Shaping a nanobody against a bacterial glutathione S-transferase domain protein

The starting design is a 122-residue nanobody set against a bacterial protein containing a glutathione S-transferase domain. The structures and outcomes described here are all computed, with each design judged at its predicted interface, and none is measured.

Target: MILYDANAPGPNPTTVRLFAHERGGLEFDVVTIDLVGLENRKRRYLTDVNARGEVPALRLDDGSVVTEITAICGYFDEVAQGGRPLFGETPQERAVIHMWTRRAYLEAVLPFVNYWRGGEAAENAYRGHRILQPEARRSNRLLAERGLNQFDEDLAGGTYLAGREATMADILLYAFMATVIEGEGINWLNVPQRPNVAAWYKRMAAREASKKMLASLPAHFQN

Starting design: QVQLQESGGGLVQAGDSLRLSCTTSGSISSFFIMGWFRQAPGEEREFGASISNTGLKYYADSVKGRFTISRDNAKNTVYLQMNSLKAEDTAVYYCAALNDFFGLPTEGSIYWGQGTQVTVSS

Predicted starting complex, target first:
């Protein structure tokens, strides 16, 4: 299988890279797409890999292509040899981890992504390419803050979103928060007023996989 | 709004070194990626190197090991140190700044400099 990775530290490729480093037991080839030079918008990528022009993408051994970072990570979790499954082993574990992964996305990640997309930089970047919602920028910040306040309560006395071990939910939330804070300076995502989220963020940052997540993967990945 | 100014190009011999500079009119810490591209006559512009706002570096295979990108935020400047230059490195070198963080850049995501000529004679 072939992962189409990026030459940039954006949150979507970073989530898949973080997952691969965390999961272990994976082996795949990597093609690094030049996002800075707009390779994802060229006919070759659009016709041969992903008509939506999005990165990352995973080409399976049968030639089909899977997109969506959670779907790519789900496939990695199924095919990995050894290690600990990050989507859960039992039906109960899978249900809880899916619940937390959806909460992380719907209640925090999507709102703060839409907050950014309501700013002047996004208007310049996406004019004519996306429908933007600048009028919803403040509302999206409020939604993201409410979600993080709730996660602060949920993490009280705990370690990770779904329990004692890091899972896909933690990987998703951390990869997006870390890259957005570092890349865009959106510092209100991690504030001392949410001490349990701040402690969780430090725990995630200290993990060995997190130290590798921003760099492009080698042309052949194995761990 | 943002202006990028390249400098340091010129004529050199194969095996020589050259250092390119790119200065921005604003703070480079506000761009999460800055980079160097090059365009030889009759060819498409190609990626050379980039550096993130946190110092992560990316290189095209053709320059890896020979070129080093760096940034100085206090001077609002990005550098490209080019060592062991070859005739095939002859091109106009462009500085670029990328403001699209979420991984779907468009032409509107990129600010380009005017370019500086590098000529490597054998």
């Amino acid at each position: 299988m072939i992962l189409y990775d990026a030459n940039a530290p954006g949150p979507n490729p970073t989530t898949v890279r973080l997952f691969a480093h965390e999961r272990g037991g994976l082996e795949f080839d990597v093609v690094t797409i030049d996002l800075v030079g707009l390779e994802n918008r060229k006919r070759r990528y659009l016709t041969d890999v992903n008509a939506r022009g999005e990165v990352p993408a995973l080409r399976l051994d049968d030639g089909s292509v899977v997109t969506e970072i959670t779907a790519i990570c789900g496939y990695f979790d199924e095919v990995a040899q050894g290690g600990r499954p990050l989507f859960g082993e039992t039906p109960q574990e899978r249900a809880v981890i899916h619940m937390w992964t959806r909460r992380a996305y719907l209640e925090a990640v999507l709102p703060f992504v839409n907050y950014w997309r309501g700013g002047e930089a996004a208007e310049n970047a996406y004019r004519g390419h996306r429908i933007l919602q600048p009028e919803a920028r403040r509302s999206n910040r409020l939604l993201a803050e409410r979600g993080l306040n709730q996660f602060d309560e949920d993490l009280a006395g705990g370690t990770y979103l779904a329990g004692r071990e890091a899972t896909m939910a933690d990987i998703l939330l951390y990869a997006f928060m870390a890259t957005v804070i570092e890349g865009e300076g959106i510092n209100w995502l991690n504030v001392p007023q949410r001490p349990n989220v701040a402690a969780w963020y430090k725990r995630m940052a200290a993990r060995e996989a997190s130290k590798k997540m921003l760099a492009s993967l080698p042309a052949h990945f194995q761990n | 709004q943002v202006q990028l100014q390249e400098s340091g190009g010129g004529l050199v011999q194969a095996g020589d070194s050259l250092r390119l500079s790119c200065t921005t009119s604003g703070s480079i810490s506000s761009f999460f990626i800055m980079g160097w591209f090059r365009q030889a006559p009759g060819e498409e512009r190609e990626f050379g190197a980039s550096i993130s706002n946190t110092g992560l570096k990316y290189y095209a295979d053709s320059v890896k090991g020979r070129f080093t990108i760096s940034r100085d935020n206090a001077k609002n400047t990005v550098y490209l140190q080019m060592n062991s230059l070859k005739a095939e490195d002859t091109a106009v070198y462009y500085c670029a700044a990328l403001n699209d963080f979420f991984g779907l850049p468009t032409e509107g995501s990129i600010y380009w400099g005017q370019g500086t000529q590098v000529t490597v004679s054998s």

Numbering runs sequentially along each chain and follows no antibody scheme. The binder's CDR3 covers the most ground, with F101 and F102 against target helices and L104 to T106 near target R41, Y126 and H129. CDR2 lies along target N7 to P9, E182, G183 and L214, while CDR1 and two framework phenylalanines help cover the target loop from D34 to G37. Each step makes substitutions in the working design, the best binder so far.

Step 1. L56→I/I110→V changes a CDR2 leucine resting on target L214 and a CDR3 isoleucine resting on target L38. It would seem that the pair leaves predicted affinity higher, and it becomes the working design. Both new residues keep their partners, and binder S52 now meets target P9. Compact, branched side chains may settle better against these leucines, though neither substitution can be credited alone.

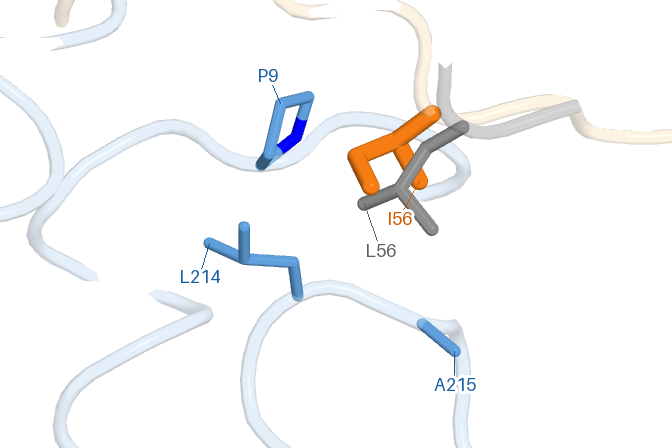
L56→I beside target P9, L214 and A215, with the old side chain in gray, the new one in orange and target residues in blue. Here and below, any dashes link polar atoms that lie close in one sampled model; the text follows the consensus of the predictions, so the two can differ.

Step 2. F102→N/V110→M replaces the ring lying against target P11, V113 and W116, along with the valine on target L38. The binding outlook is likely strongly negative, so the pair is dropped. The variant has no reliable predicted pose. A small polar asparagine is probably a poor substitute for a ring in such nonpolar surroundings, and the longer methionine may add to the trouble.

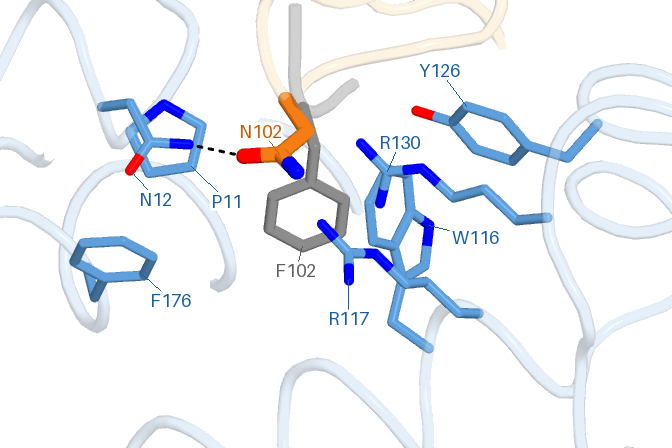
F102→N among target P11, N12, W116, R117, Y126, R130 and F176.

Step 3. G103→A/V110→D alters a glycine that grazes target L35 and N40, plus the valine against target L38. Modeling suggests that the binder loses much of its affinity, and the working design stays. No convincing complex emerges. Alanine could restrict a turn that needs glycine's freedom, or aspartate could be costly to bury against a leucine.

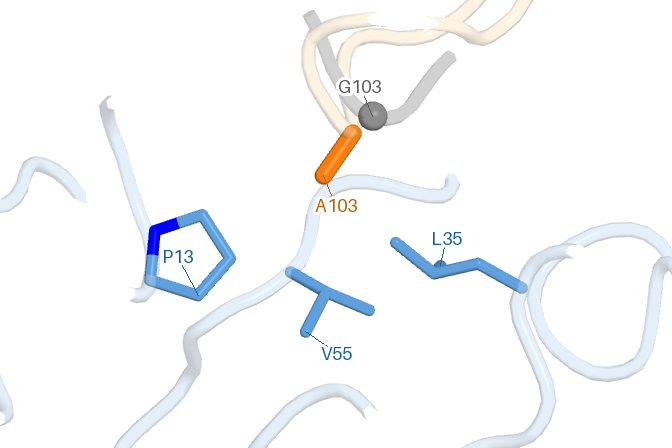
G103→A near target P13, L35 and V55.

Step 4. S109→Y swaps a serine that sits against target A125 and hydrogen-bonds to its backbone. Predicted engagement of the target wanes sharply, and serine is kept. The variant cannot be placed with confidence, and here a single substitution is responsible. Tyrosine also has a hydroxyl, but carries it at the far end of a ring, probably too distant for the same bond and too bulky for the space.

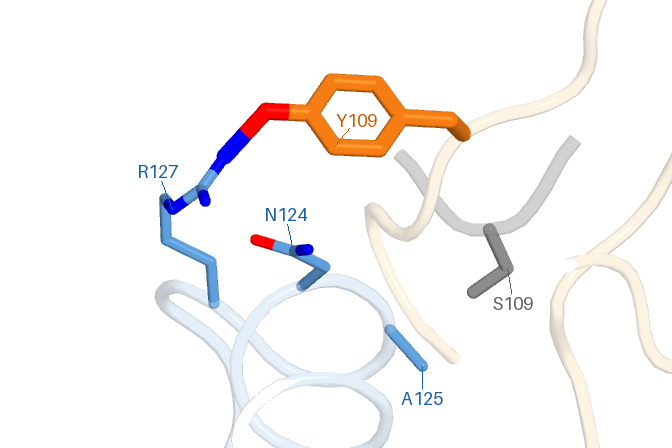
S109→Y beside target N124, A125 and R127.

Step 5. G108→P/Y111→L changes two residues at the edge of the interface: the glycine brushes target N124 and A125, and the tyrosine brushes N124. With both in place, binding drops steeply, per the model, and neither is kept. The pose becomes uncertain. Such light contacts do not explain the loss, so the cause may lie in the shape of CDR3, which proline would constrain.

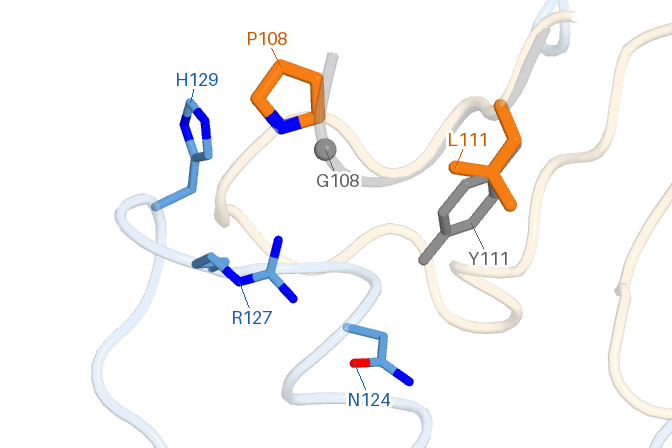
G108→P/Y111→L laid onto the working design's pose, near target N124, R127 and H129.

Step 6. L98→P/L104→D removes one leucine that touches target V36 and another that lies against target E54 and Y126 while its backbone bonds to target R41. It would seem that this leaves predicted affinity far lower, and the pair is discarded. There is no dependable pose to inspect. Proline may distort the base of CDR3, and aspartate would bring a negative charge close to target E54.

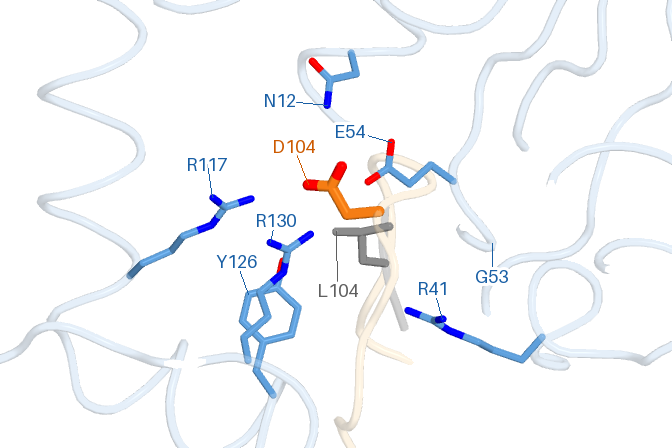
L104→D laid onto the working design's pose, among target N12, R41, G53, E54, R117, Y126 and R130.

Step 7. F101→R/G108→Q exchanges a ring spread across target P11, W116, T179, V180, G183 and E184, and the glycine skimming target N124 and A125. The binding outlook is likely neutral, so the working design stands. R101 still touches W116 and G183, bonds to the G183 backbone and forms a salt bridge with E184, while Q108 rests on A125. The new polar interactions plausibly offset the lost nonpolar contact, which suggests that position 101 can do without a ring.

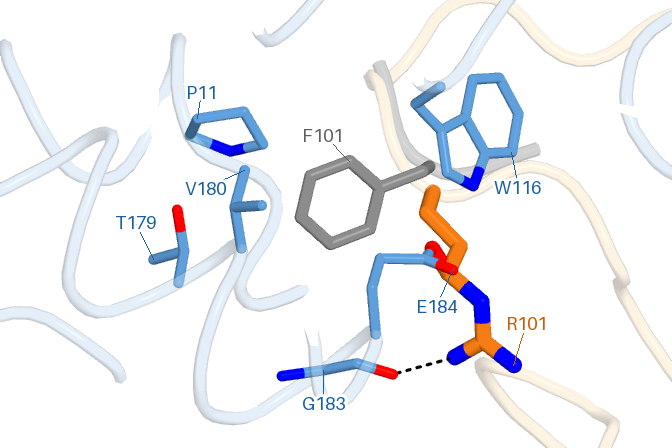
F101→R among target P11, W116, T179, V180, G183 and E184.

Step 8. G108→S acts alone on the glycine at the fringe of target N124 and A125. Modeling suggests that the binder gains affinity, and the serine is carried forward. It touches those residues as lightly as glycine did, so contacts do not account for the gain. Serine may steady the loop without imposing proline's constraint or glutamine's length, although both of those were tried only in pairs.

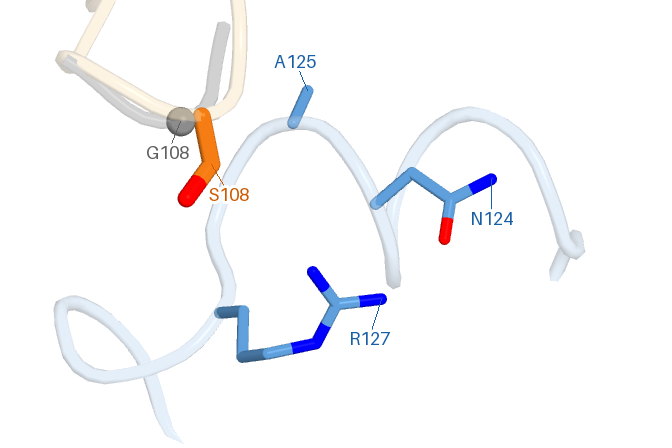
G108→S beside target N124, A125 and R127.

Step 9. L104→W/E107→V replaces the leucine against target G53, E54 and Y126, whose backbone bonds to target R41, and a glutamate that just reaches target L38. Predicted engagement falls away markedly, and the pair is set aside. No binding arrangement is well supported. Tryptophan may be too large for the space, though valine could also disturb the loop.

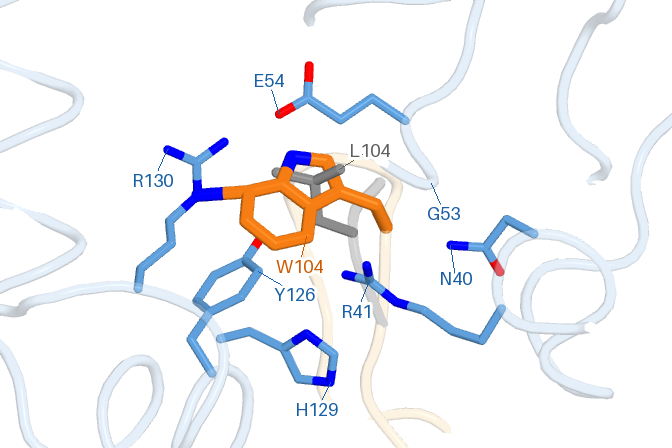
L104→W among target N40, R41, G53, E54, Y126, H129 and R130.

Step 10. Y58→F takes the hydroxyl off a CDR2 tyrosine that contacts target N7, A8, P9 and S216 and hydrogen-bonds to the backbone of target L214. Binding drops, per the model, so tyrosine stays. The ring still covers N7 to P9, but the hydrogen bond and the S216 contact are gone. This clean comparison suggests that the hydroxyl usefully ties the binder to a second stretch of the target.

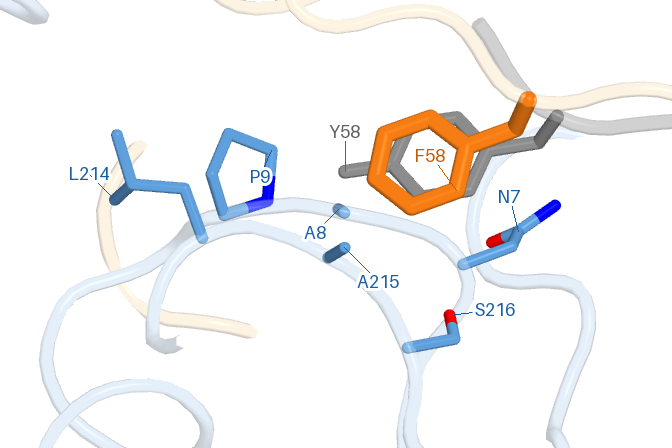
Y58→F beside target N7, A8, P9, L214, A215 and S216.

Step 11. F32→Y/T106→S changes a CDR1 ring that by now lies on target P9 and G10, and a threonine that touches target H129 and bonds to the backbone of target A125. It would seem that the pair leaves predicted affinity much lower, and it is not retained. Y32 has no consistent contact with the target, and S106 keeps H129 but loses the hydrogen bond. The added hydroxyl may dislodge the ring, while threonine's methyl may have helped aim its own hydroxyl.

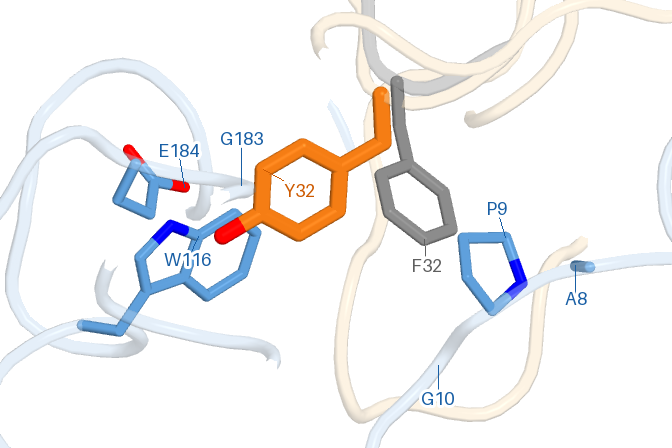
F32→Y near target A8, P9, G10, W116, G183 and E184.

Step 12. S52→G/D100→L removes the serine touching target P9 and the aspartate that rests on target Y126 and hydrogen-bonds to it. The binding outlook is likely very negative, and the working design is unchanged. The prediction yields no trustworthy pose. Leucine's side chain cannot accept a hydrogen bond from tyrosine, and glycine may loosen CDR2, so either could be responsible.

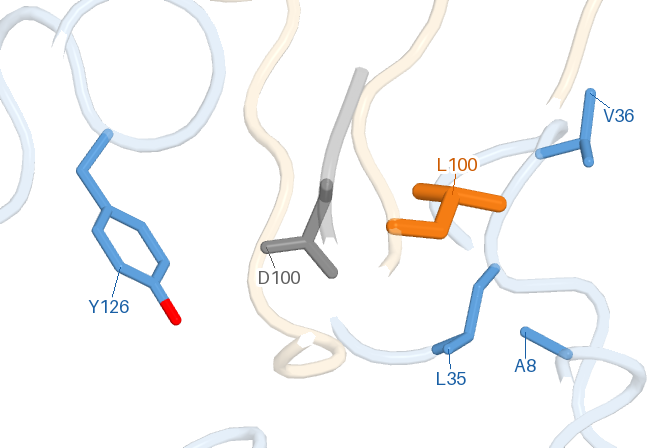
D100→L near target A8, L35, V36 and Y126.

Step 13. L104→T/P105→D changes neighbors whose backbones both bond to target R41, with the leucine against target G53, E54 and Y126 and the proline against target L35, L38 and N40. Modeling suggests a large loss of affinity, so both original residues remain. The binder's position is left unresolved. Aspartate gives up proline's rigidity and nonpolar surface, which could be enough to explain the result whatever threonine does.

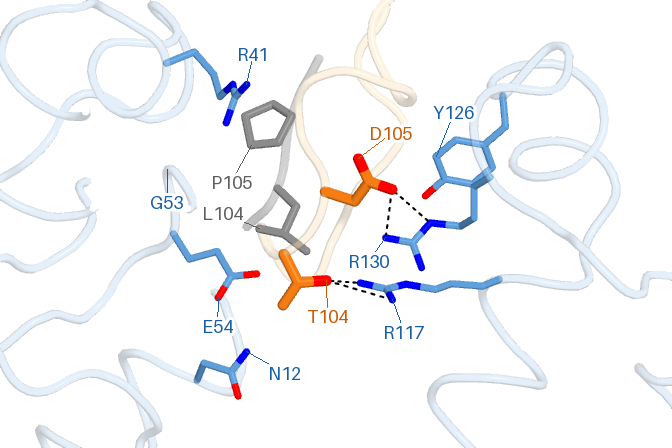
L104→T/P105→D, with target N12, R41, G53, E54, R117, Y126 and R130.

Step 14. D100→E/L104→S lengthens the acid bonded to target Y126 and shrinks the leucine lying on target G53, E54 and Y126. Predicted engagement intensifies, and this becomes the working design. E100 keeps the Y126 bond and also reaches A125, while S104 touches E54 and hydrogen-bonds to target R130. The backbones of binder G103 and P105 gain bonds to target V55 and N40, respectively, so the loop may be seating more closely. Serine is smaller than the aspartate, tryptophan and threonine tried here, but each came with another substitution, so a preference for small size is tentative.

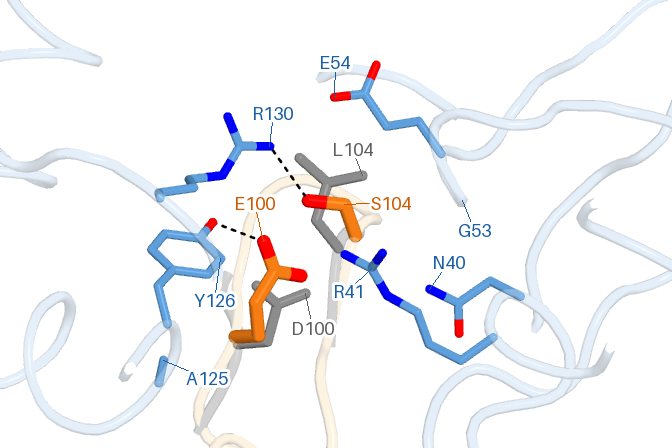
L104→S/D100→E among target N40, R41, G53, E54, A125, Y126 and R130.

Step 15. T54→L/F101→P replaces a CDR2 threonine touching target E182 and the ring that spans target P11, W116, T179, V180, G183 and E184. Binding rises, per the model, and both substitutions are kept. L54 extends across target P9, E182, G183 and L214, whereas P101 retains only W116 and E184. Broader contact from leucine and a stiffer CDR3 may outweigh the lost ring, though their shares cannot be separated.

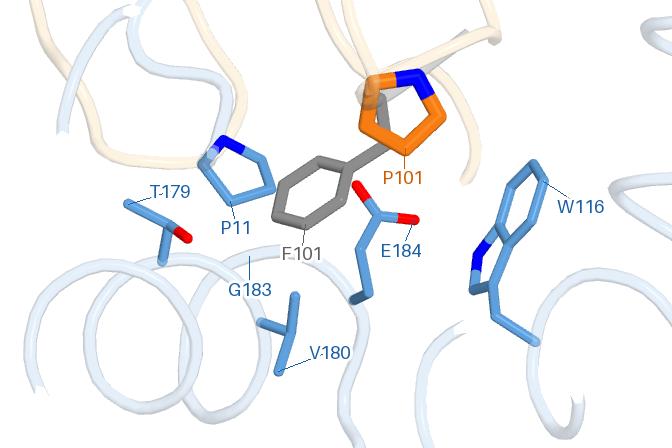
F101→P among target P11, W116, T179, V180, G183 and E184.

The best design overall carries T54→L/L56→I/D100→E/F101→P/L104→S/G108→S/I110→V. It has a confidently modeled interface and is predicted to bind far better than the start.

Final design: QVQLQESGGGLVQAGDSLRLSCTTSGSISSFFIMGWFRQAPGEEREFGASISNLGIKYYADSVKGRFTISRDNAKNTVYLQMNSLKAEDTAVYYCAALNEPFGSPTESSVYWGQGTQVTVSS

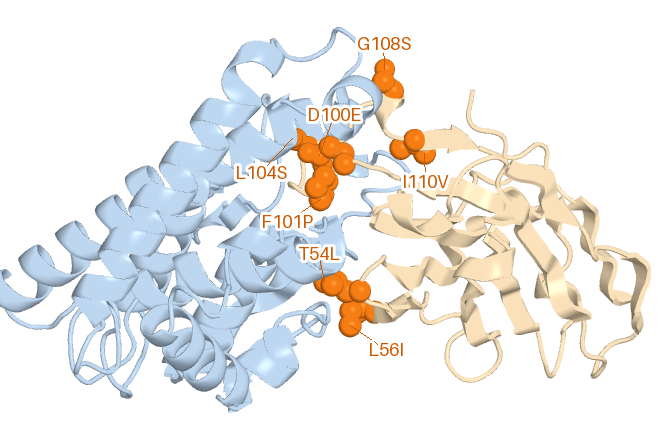
The whole final complex, with the target in pale blue, the binder in pale orange and side chains that differ from the start as orange spheres.

For this target, the predictions favor nonpolar cover over its P9 and L214, supplied by binder L54, I56 and Y58, with F32 also on P9. They favor an aromatic ring at binder 102 against target P11, V113, W116 and V180, and compact nonpolar residues at 105 and 110 beside target L38. Position 101 appears more accommodating, with phenylalanine, arginine and proline all compatible with the modeled interface.

They also favor hydrogen bonds to the target's backbone: binder Y58 to L214, T106 and S109 to A125, and the main chain of G103 to V55. Binder position 100 appears to suit an acid that can bond to target Y126, and serine fits at both 104 and 108.

The clearest things to avoid are a bulky ring at binder 109 and loss of the hydroxyl at 58, each tested alone. Paired substitutions give less certain warnings against aspartate at 104, 105 or 110, tryptophan at 104, proline at 98 or 108, and giving up F32, F102, G103 or T106.